# Changing a minibinder against the ribonuclease P protein component

The target is the ribonuclease P protein component from Sphingomonadales.

Target sequence: MIRKRADFLAANRGKRFVTPNFVLLAHRRHSDHPIPADTIRRGITVTKKIGNAVARNRMKRRFRALLAHTLPSHGIVGVDHVMIGRKTNKEAGFATMQADLEKGLRYLAKKLG

Starting binder: GEELEILEVLKMRAELVVFEKPNGEPIPALTYYVTARWNGEEYNAAVNAFQGEPDLDAYSDGDDDVEDLAIDYIEQ

This is the structural model for those sequences.
């Protein structure tokens, strides 16, 4: 979990990827070290503009599942990953969102270098 | 009417930021960085206005309420 304000805001300054369902941000963590350098972390943001509390909690649960399934094999070591929910006319299927997440992680890994 | 929902904007700046889409195409956004006080605490938010898209999205060091209020501030 991302806990520091500076780490959370630095994710908005990192490299950026956008899909119809989410924005994906990634930034390399500062090496201050209460957290092991190889730790993969993630954050999820879903605003009230997405919908009511039921809809937002559903989106958060789906995003948590996507990240849990995908980060072990595609996550970037030493990097904080943030998913930002986007309003959509139709909820995409899990497989579609996972493919987009994998593309985003590959792109961000190349850009973080 | 009077609202008790208070977002006191302390600072704001905007930046043109280029995002990558899944098909590899770039898409620009005007990203607003907002520093504001809410419920006695200071927060920072980023609000993305993607070119050609009507809805905004946001990210903050607060919670969902801070992000929603930041979006409302930018949309006014």
């Amino acid at each position: 979990m991302i806990r520091k304000r500076a780490d959370f805001l630095a994710a908005n300054r990192g490299k950026r990827f956008v899909t119809p369902n989410f924005v994906l941000l990634a930034h390399r963590r500062h090496s201050d070290h209460p957290i092991p350098a190889d730790t993969i972390r993630r954050g999820i943001t879903v605003t009230k503009k997405i919908g009511n509390a039921v809809a937002r909690n559903r989106m958060k649960r789906r995003f948590r599942a996507l990240l849990a399934h995908t980060l072990p094999s595609h996550g970037i070591v030493g990097v904080d990953h943030v998913m930002i929910g986007r309003k959509t006319n139709k909820e995409a299927g899990f497989a579609t969102m996972q493919a987009d997440l994998e593309k985003g992680l590959r792109y961000l890994a190349k850009k973080l270098g | 009417g009077e609202e008790l929902e208070i977002l006191e904007v302390l600072k704001m700046r905007a930046e043109l930021v280029v995002f990558e889409k899944p098909n590899g195409e770039p898409i620009p956004a005007l990203t607003y960085y907002v520093t504001a006080r809410w419920n006695g605490e200071e927060y920072n938010a980023a609000v993305n206005a993607f070119q050609g898209e009507p809805d905004l999205d946001a990210y903050s060091d607060g919670d969902d309420d801070v992000e929603d209020l930041a979006i409302d501030y930018i949309e006014q």

Every structure and binding effect described here is predicted by computation, not measured.

## Round 1: Y33F+N39E

With Y33F+N39E, the design ranks lower than the start. Binder Tyr33, on strand 2, originally rests against target Asn12 and hydrogen-bonds to Arg16, while binder loop residue Asn39 has no stable contact. The variant cannot be placed reliably on the target. Losing the tyrosine hydroxyl may matter, but so may the added charge, and both changes are dropped.

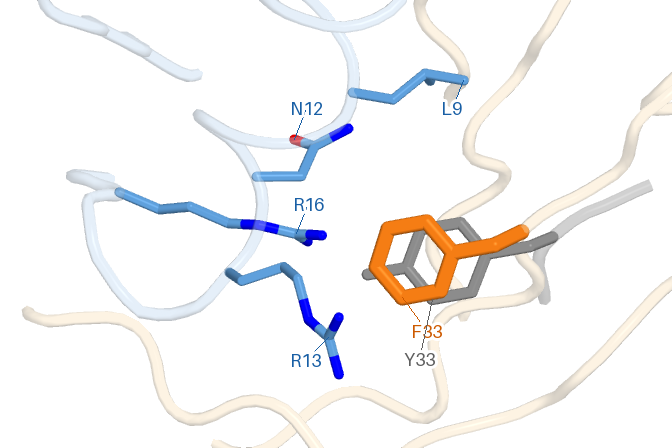
Y33F near target Asn12 and Arg16, with the old side chain gray, the new one orange and target residues blue. These views use one predicted model apiece and draw its polar contacts as dashes; the description keeps to bonds found in a majority of the models.

## Round 2: F19D

F19D ranks lower. Binder Phe19, on strand 1, lies against target Arg16, Val18 and Val23, whereas the aspartate version has no dependable binding mode. Although an arginine is nearby, a charged group is probably a poor replacement for a ring covering two valines.

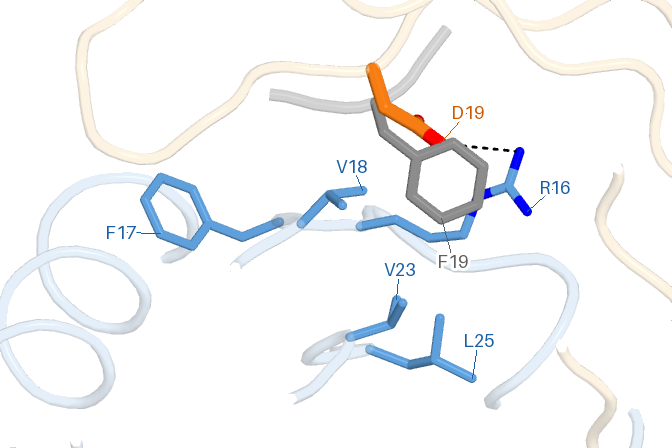
F19D beside target Arg16, Val18 and Val23.

## Round 3: E67L

E67L lowers the ranking. Binder Glu67, in the helix, sits against target Thr45, and with leucine the arrangement of the complex becomes uncertain. Leucine's shape may not suit this spot, but the original contact does not explain the result.

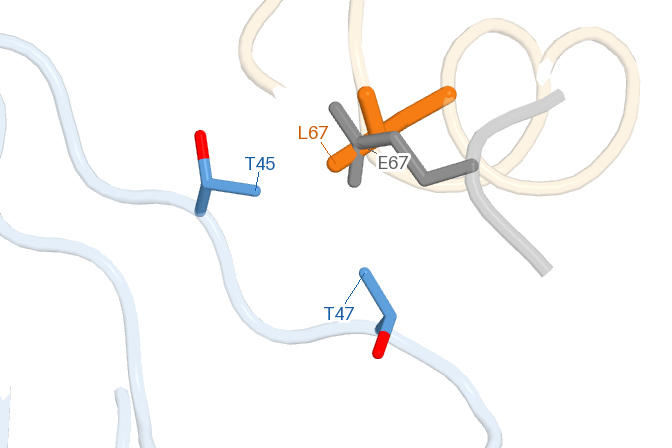
E67L near target Thr45 and Thr47.

## Round 4: F19H

The F19H variant ranks lower than the start. No trustworthy structure shows whether histidine keeps binder Phe19's contacts with target Arg16, Val18 and Val23. Since histidine is aromatic but more polar, this result and F19D suggest that the patch needs hydrophobic cover.

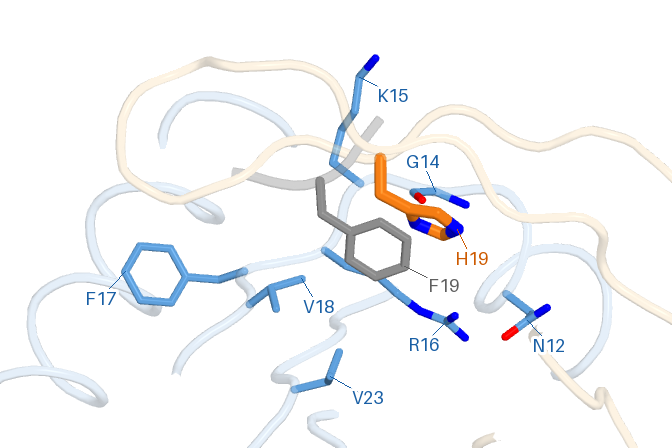
F19H with target Arg16, Phe17, Val18 and Val23.

## Round 5: E53D+Y59F

Together, E53D+Y59F rank lower. Binder loop residue Glu53 forms a salt bridge with target Arg86, and binder Tyr59, on strand 4, nestles among target Phe8, Ala11, Asn12, Leu25, Val82 and Ile84. Shortening the acid and removing the hydroxyl look conservative, yet the binder's placement becomes unclear. Either change could be responsible.

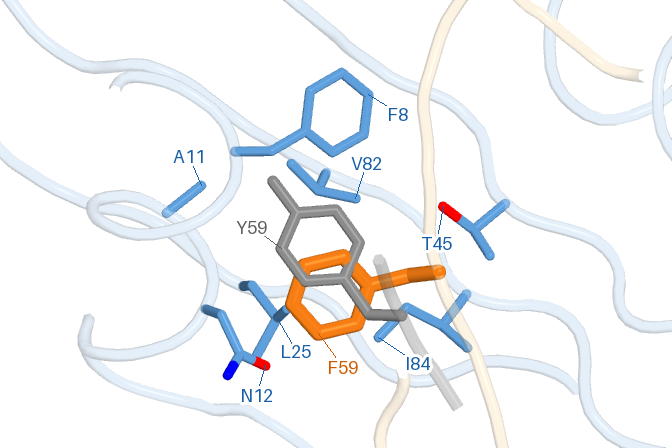
Y59F among target Phe8, Asn12, Leu25, Val82 and Ile84.

## Round 6: E20Y

E20Y gives a lower-ranking design. Binder Glu20, on strand 1, makes backbone hydrogen bonds to the backbone of target Arg16 and Val18, and also touches Phe17 and Tyr107. Tyrosine yields no convincing complex, perhaps because its rigid ring fits poorly beside those aromatic residues.

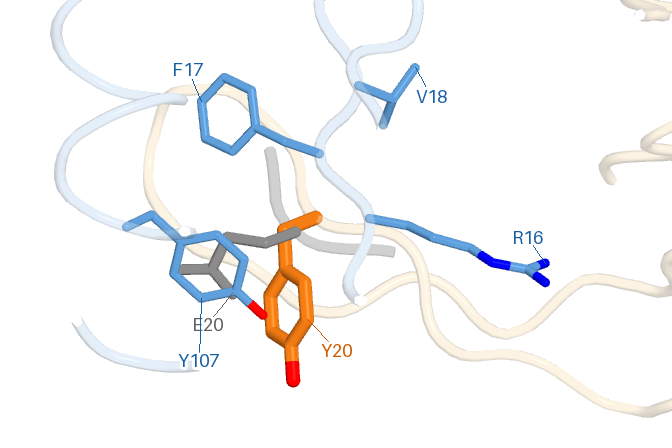
E20Y, laid onto the earlier design's pose, near target Arg16, Phe17, Val18 and Tyr107.

## Round 7: E20P+D61R

The pair E20P+D61R ranks lower. Proline lacks the backbone NH that binder Glu20 can offer to the target strand. Binder loop residue Asp61, which touches target Phe8, turns positive near a helix bearing target Lys4 and Arg5. Both are plausible problems, but the new structure is too uncertain to separate them.

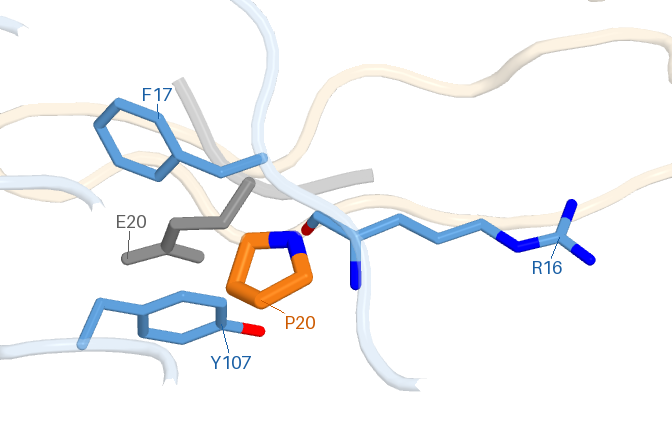
E20P, superimposed on the earlier design's pose, beside target Arg16, Phe17 and Tyr107.

## Round 8: E20K

E20K ranks lower. Lysine could in principle keep binder Glu20's backbone hydrogen bonds, yet no clear binding geometry emerges. Its positive charge may be unwelcome near target Arg16, on an already basic protein.

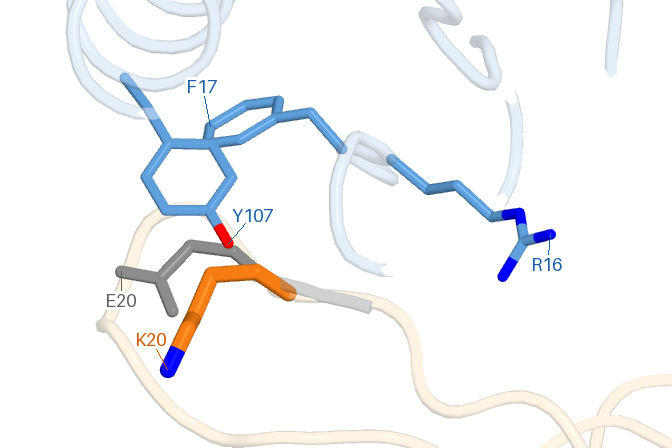
E20K next to target Arg16, Phe17 and Tyr107.

## Round 9: P22A

With P22A the ranking is lower, so the start remains the best design so far. Binder Pro22, in the loop after strand 1, fits against target Phe17, Thr19 and Asp100. Alanine leaves the docking unresolved, possibly because it gives up both the ring's contact surface and its backbone restraint.

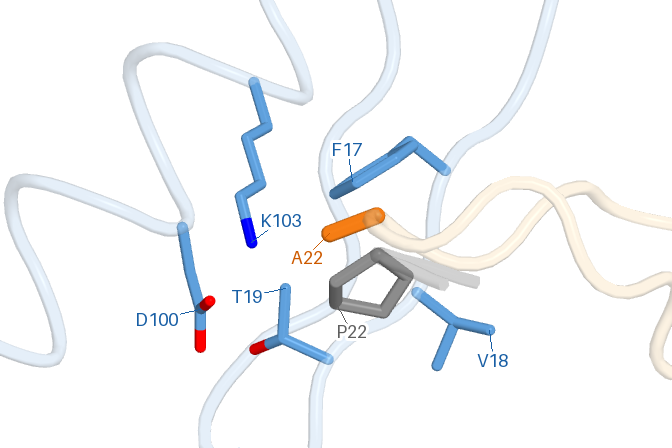
P22A, overlaid on the earlier design's pose, near target Phe17, Thr19 and Asp100.

## Round 10: V18E+E20M

V18E+E20M ranks higher and becomes the best design so far. On strand 1, binder Val18 has no consistent contact, and its replacement Glu18 only grazes target Arg16. Binder Met20 keeps the backbone pairing with target Arg16 and Val18 and the packing against Phe17 and Tyr107.

A flexible, nonpolar methionine may suit those rings, while the new glutamate may complement the target's positive charge. Neither change is tested alone, so neither can take the credit.

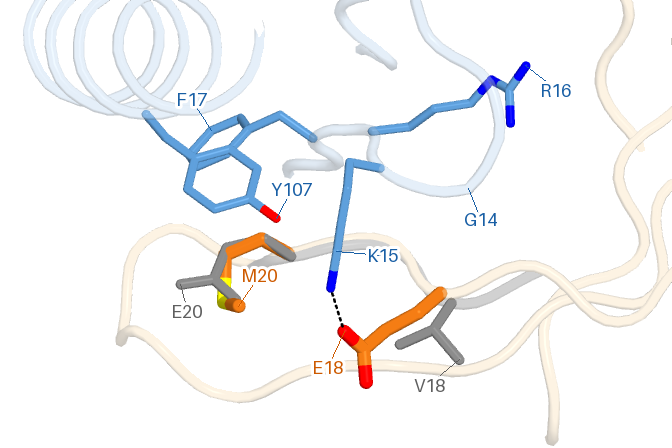
V18E+E20M with target Arg16, Phe17 and Tyr107.

## Round 11: D61L

D61L ranks far lower than the best design so far and is discarded. At this stage binder Asp61 lies against target Lys4, with a hydrogen bond involving the backbone. The leucine variant has no reliable placement, suggesting that this loop prefers a small acidic residue beside the target's basic helix.

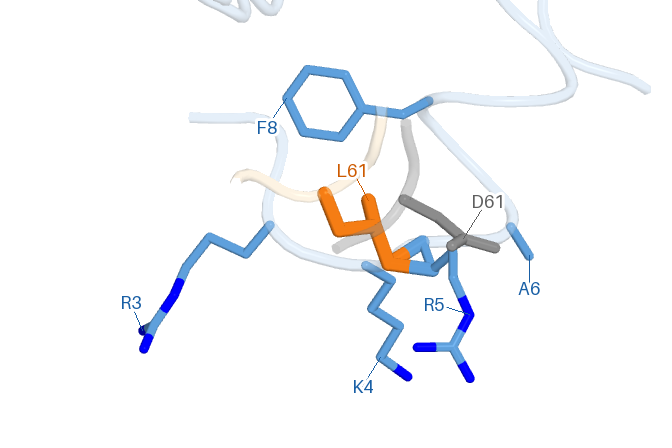
D61L near target Lys4, Arg5 and Phe8.

## Round 12: K21N

K21N moves the design higher and is kept. On binder strand 1, lysine and asparagine alike only brush target Phe17 and Val18, so local contacts do not explain the gain. Elsewhere, binder Ile27 now meets target Val18, binder Asp61 meets target Arg5, and binder Lys11 is no longer close to that similarly charged arginine. The benefit may therefore be indirect.

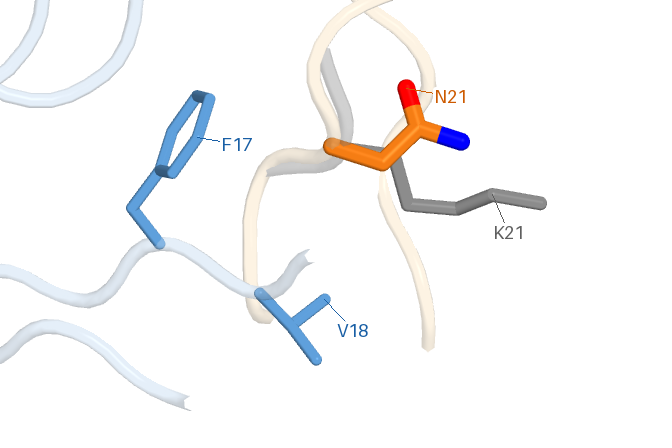
K21N beside target Phe17 and Val18.

## Round 13: Y33L+A58G

Y33L+A58G leaves the ranking essentially unchanged and is not carried forward. Binder Tyr33 by now only skims target Asn12 and Arg16, while Leu33 sits against Asn12. On strand 4, binder Ala58 and Gly58 both make marginal contact with target Thr45, Thr47 and Ile84. Binder Asp61 loses its contact with target Arg5, so small gains and losses may cancel.

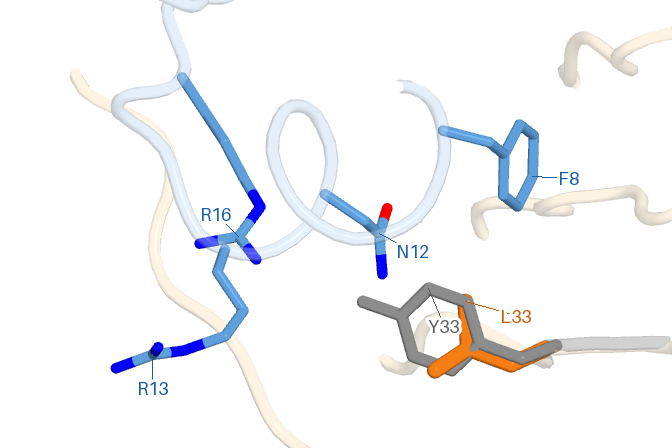
Y33L near target Phe8, Asn12 and Arg16.

## Round 14: P22F+A46T

P22F+A46T sends the design far lower, and neither change is kept. Binder Pro22 sits against target Phe17, Thr19 and Asp100, whereas binder Ala46, on strand 3, hardly reaches target Asn12. The variant gives no credible complex. Losing the proline is a reasonable suspect given P22A, though the threonine may contribute.

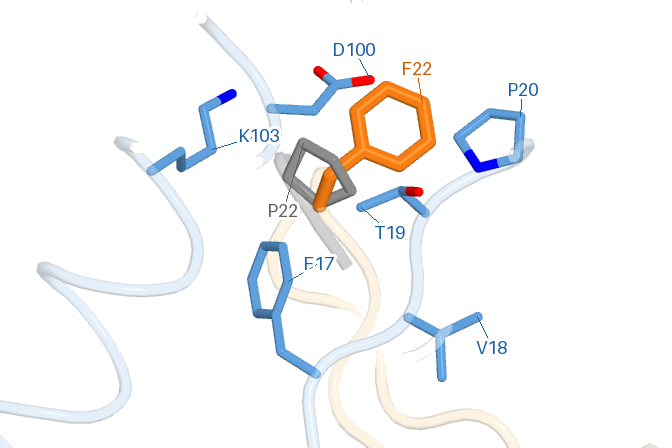
P22F among target Phe17, Thr19 and Asp100.

## Round 15: E67P

E67P ranks higher and joins the best design so far. Binder Glu67 has only faint contact with target Thr45 and Thr47 here, while Pro67 settles against Thr45. The gain comes despite losing binder Glu42's salt bridge to target Arg5, along with the contacts of binder Asp55 and Asp61 with target Lys87 and Arg5, respectively.

Leucine ranks lower at this position, albeit in the starting background, so proline's compact, rigid shape may matter more than removing the charge.

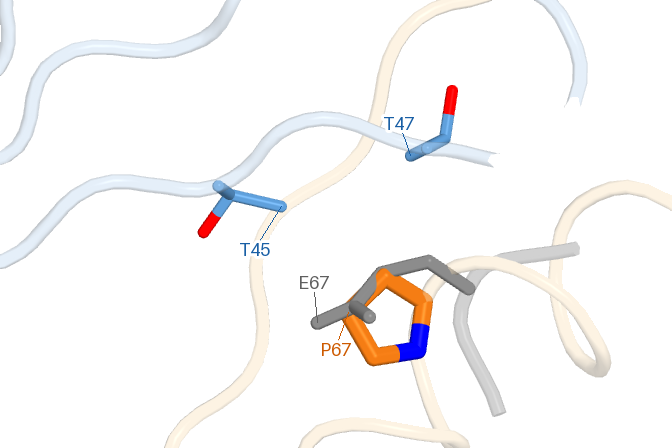
E67P beside target Thr45 and Thr47.

## Round 16: N48F

With N48F the design ranks higher, and the change is kept. Binder Asn48, on strand 3, has no lasting contact, but Phe48 reaches target Leu25, plausibly extending the hydrophobic cover over the target's sheet. Binder Asp57 also trades packing against target Ile84 for Val23 and Arg86, while binder Glu53 loses its salt bridge to that arginine.

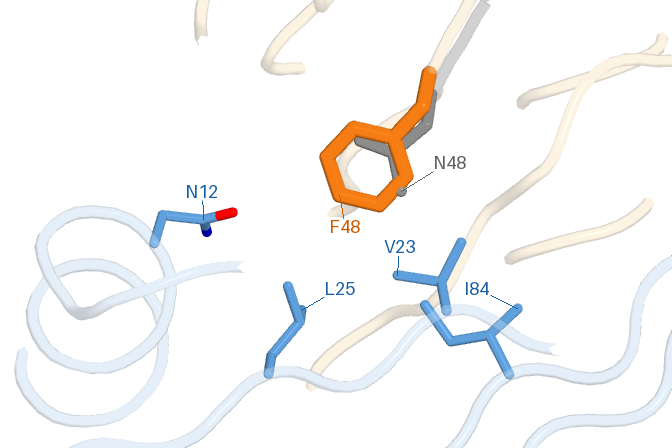
N48F near target Val23, Leu25 and Ile84.

## The resulting design

The overall best carries V18E+E20M+K21N+N48F+E67P. It ranks far higher than the start, and its interface is predicted with confidence.

Final binder: GEELEILEVLKMRAELVEFMNPNGEPIPALTYYVTARWNGEEYNAAVFAFQGEPDLDAYSDGDDDVPDLAIDYIEQ

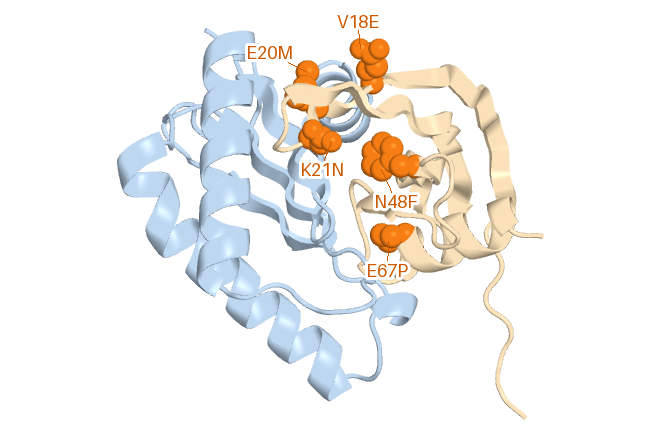
The whole final complex, with the target pale blue, the binder pale orange and side chains that differ from the start as orange spheres.

## What this target wants from a binder

The predictions favor a binder strand that pairs with the backbone of target Arg16 and Val18, with hydrophobic side chains covering the adjacent sheet. Binder Phe19 and Phe50 cover target Val18 and Val23, binder Phe48 reaches target Leu25, and binder Tyr59 sits among target Phe8, Leu25, Thr45, Val82 and Ile84. Flexible methionine at binder position 20 is favored in combination with Glu18, as are prolines at 22 and 67 and asparagine at 21.

Around this core, the predicted interface uses acidic residues: binder Asp57 forms salt bridges with target Lys49 and Arg86, binder Asp68 hydrogen-bonds to the backbone of target Lys48, and binder Asp61 lies against target Phe8 on the basic helix.

On the binder, the predictions argue against aspartate or histidine at 19, tyrosine or lysine at 20, replacing Pro22, and leucine at 61 or 67. Proline at 20, arginine at 61 and phenylalanine at 59 also deserve caution, although each is tested only alongside another change.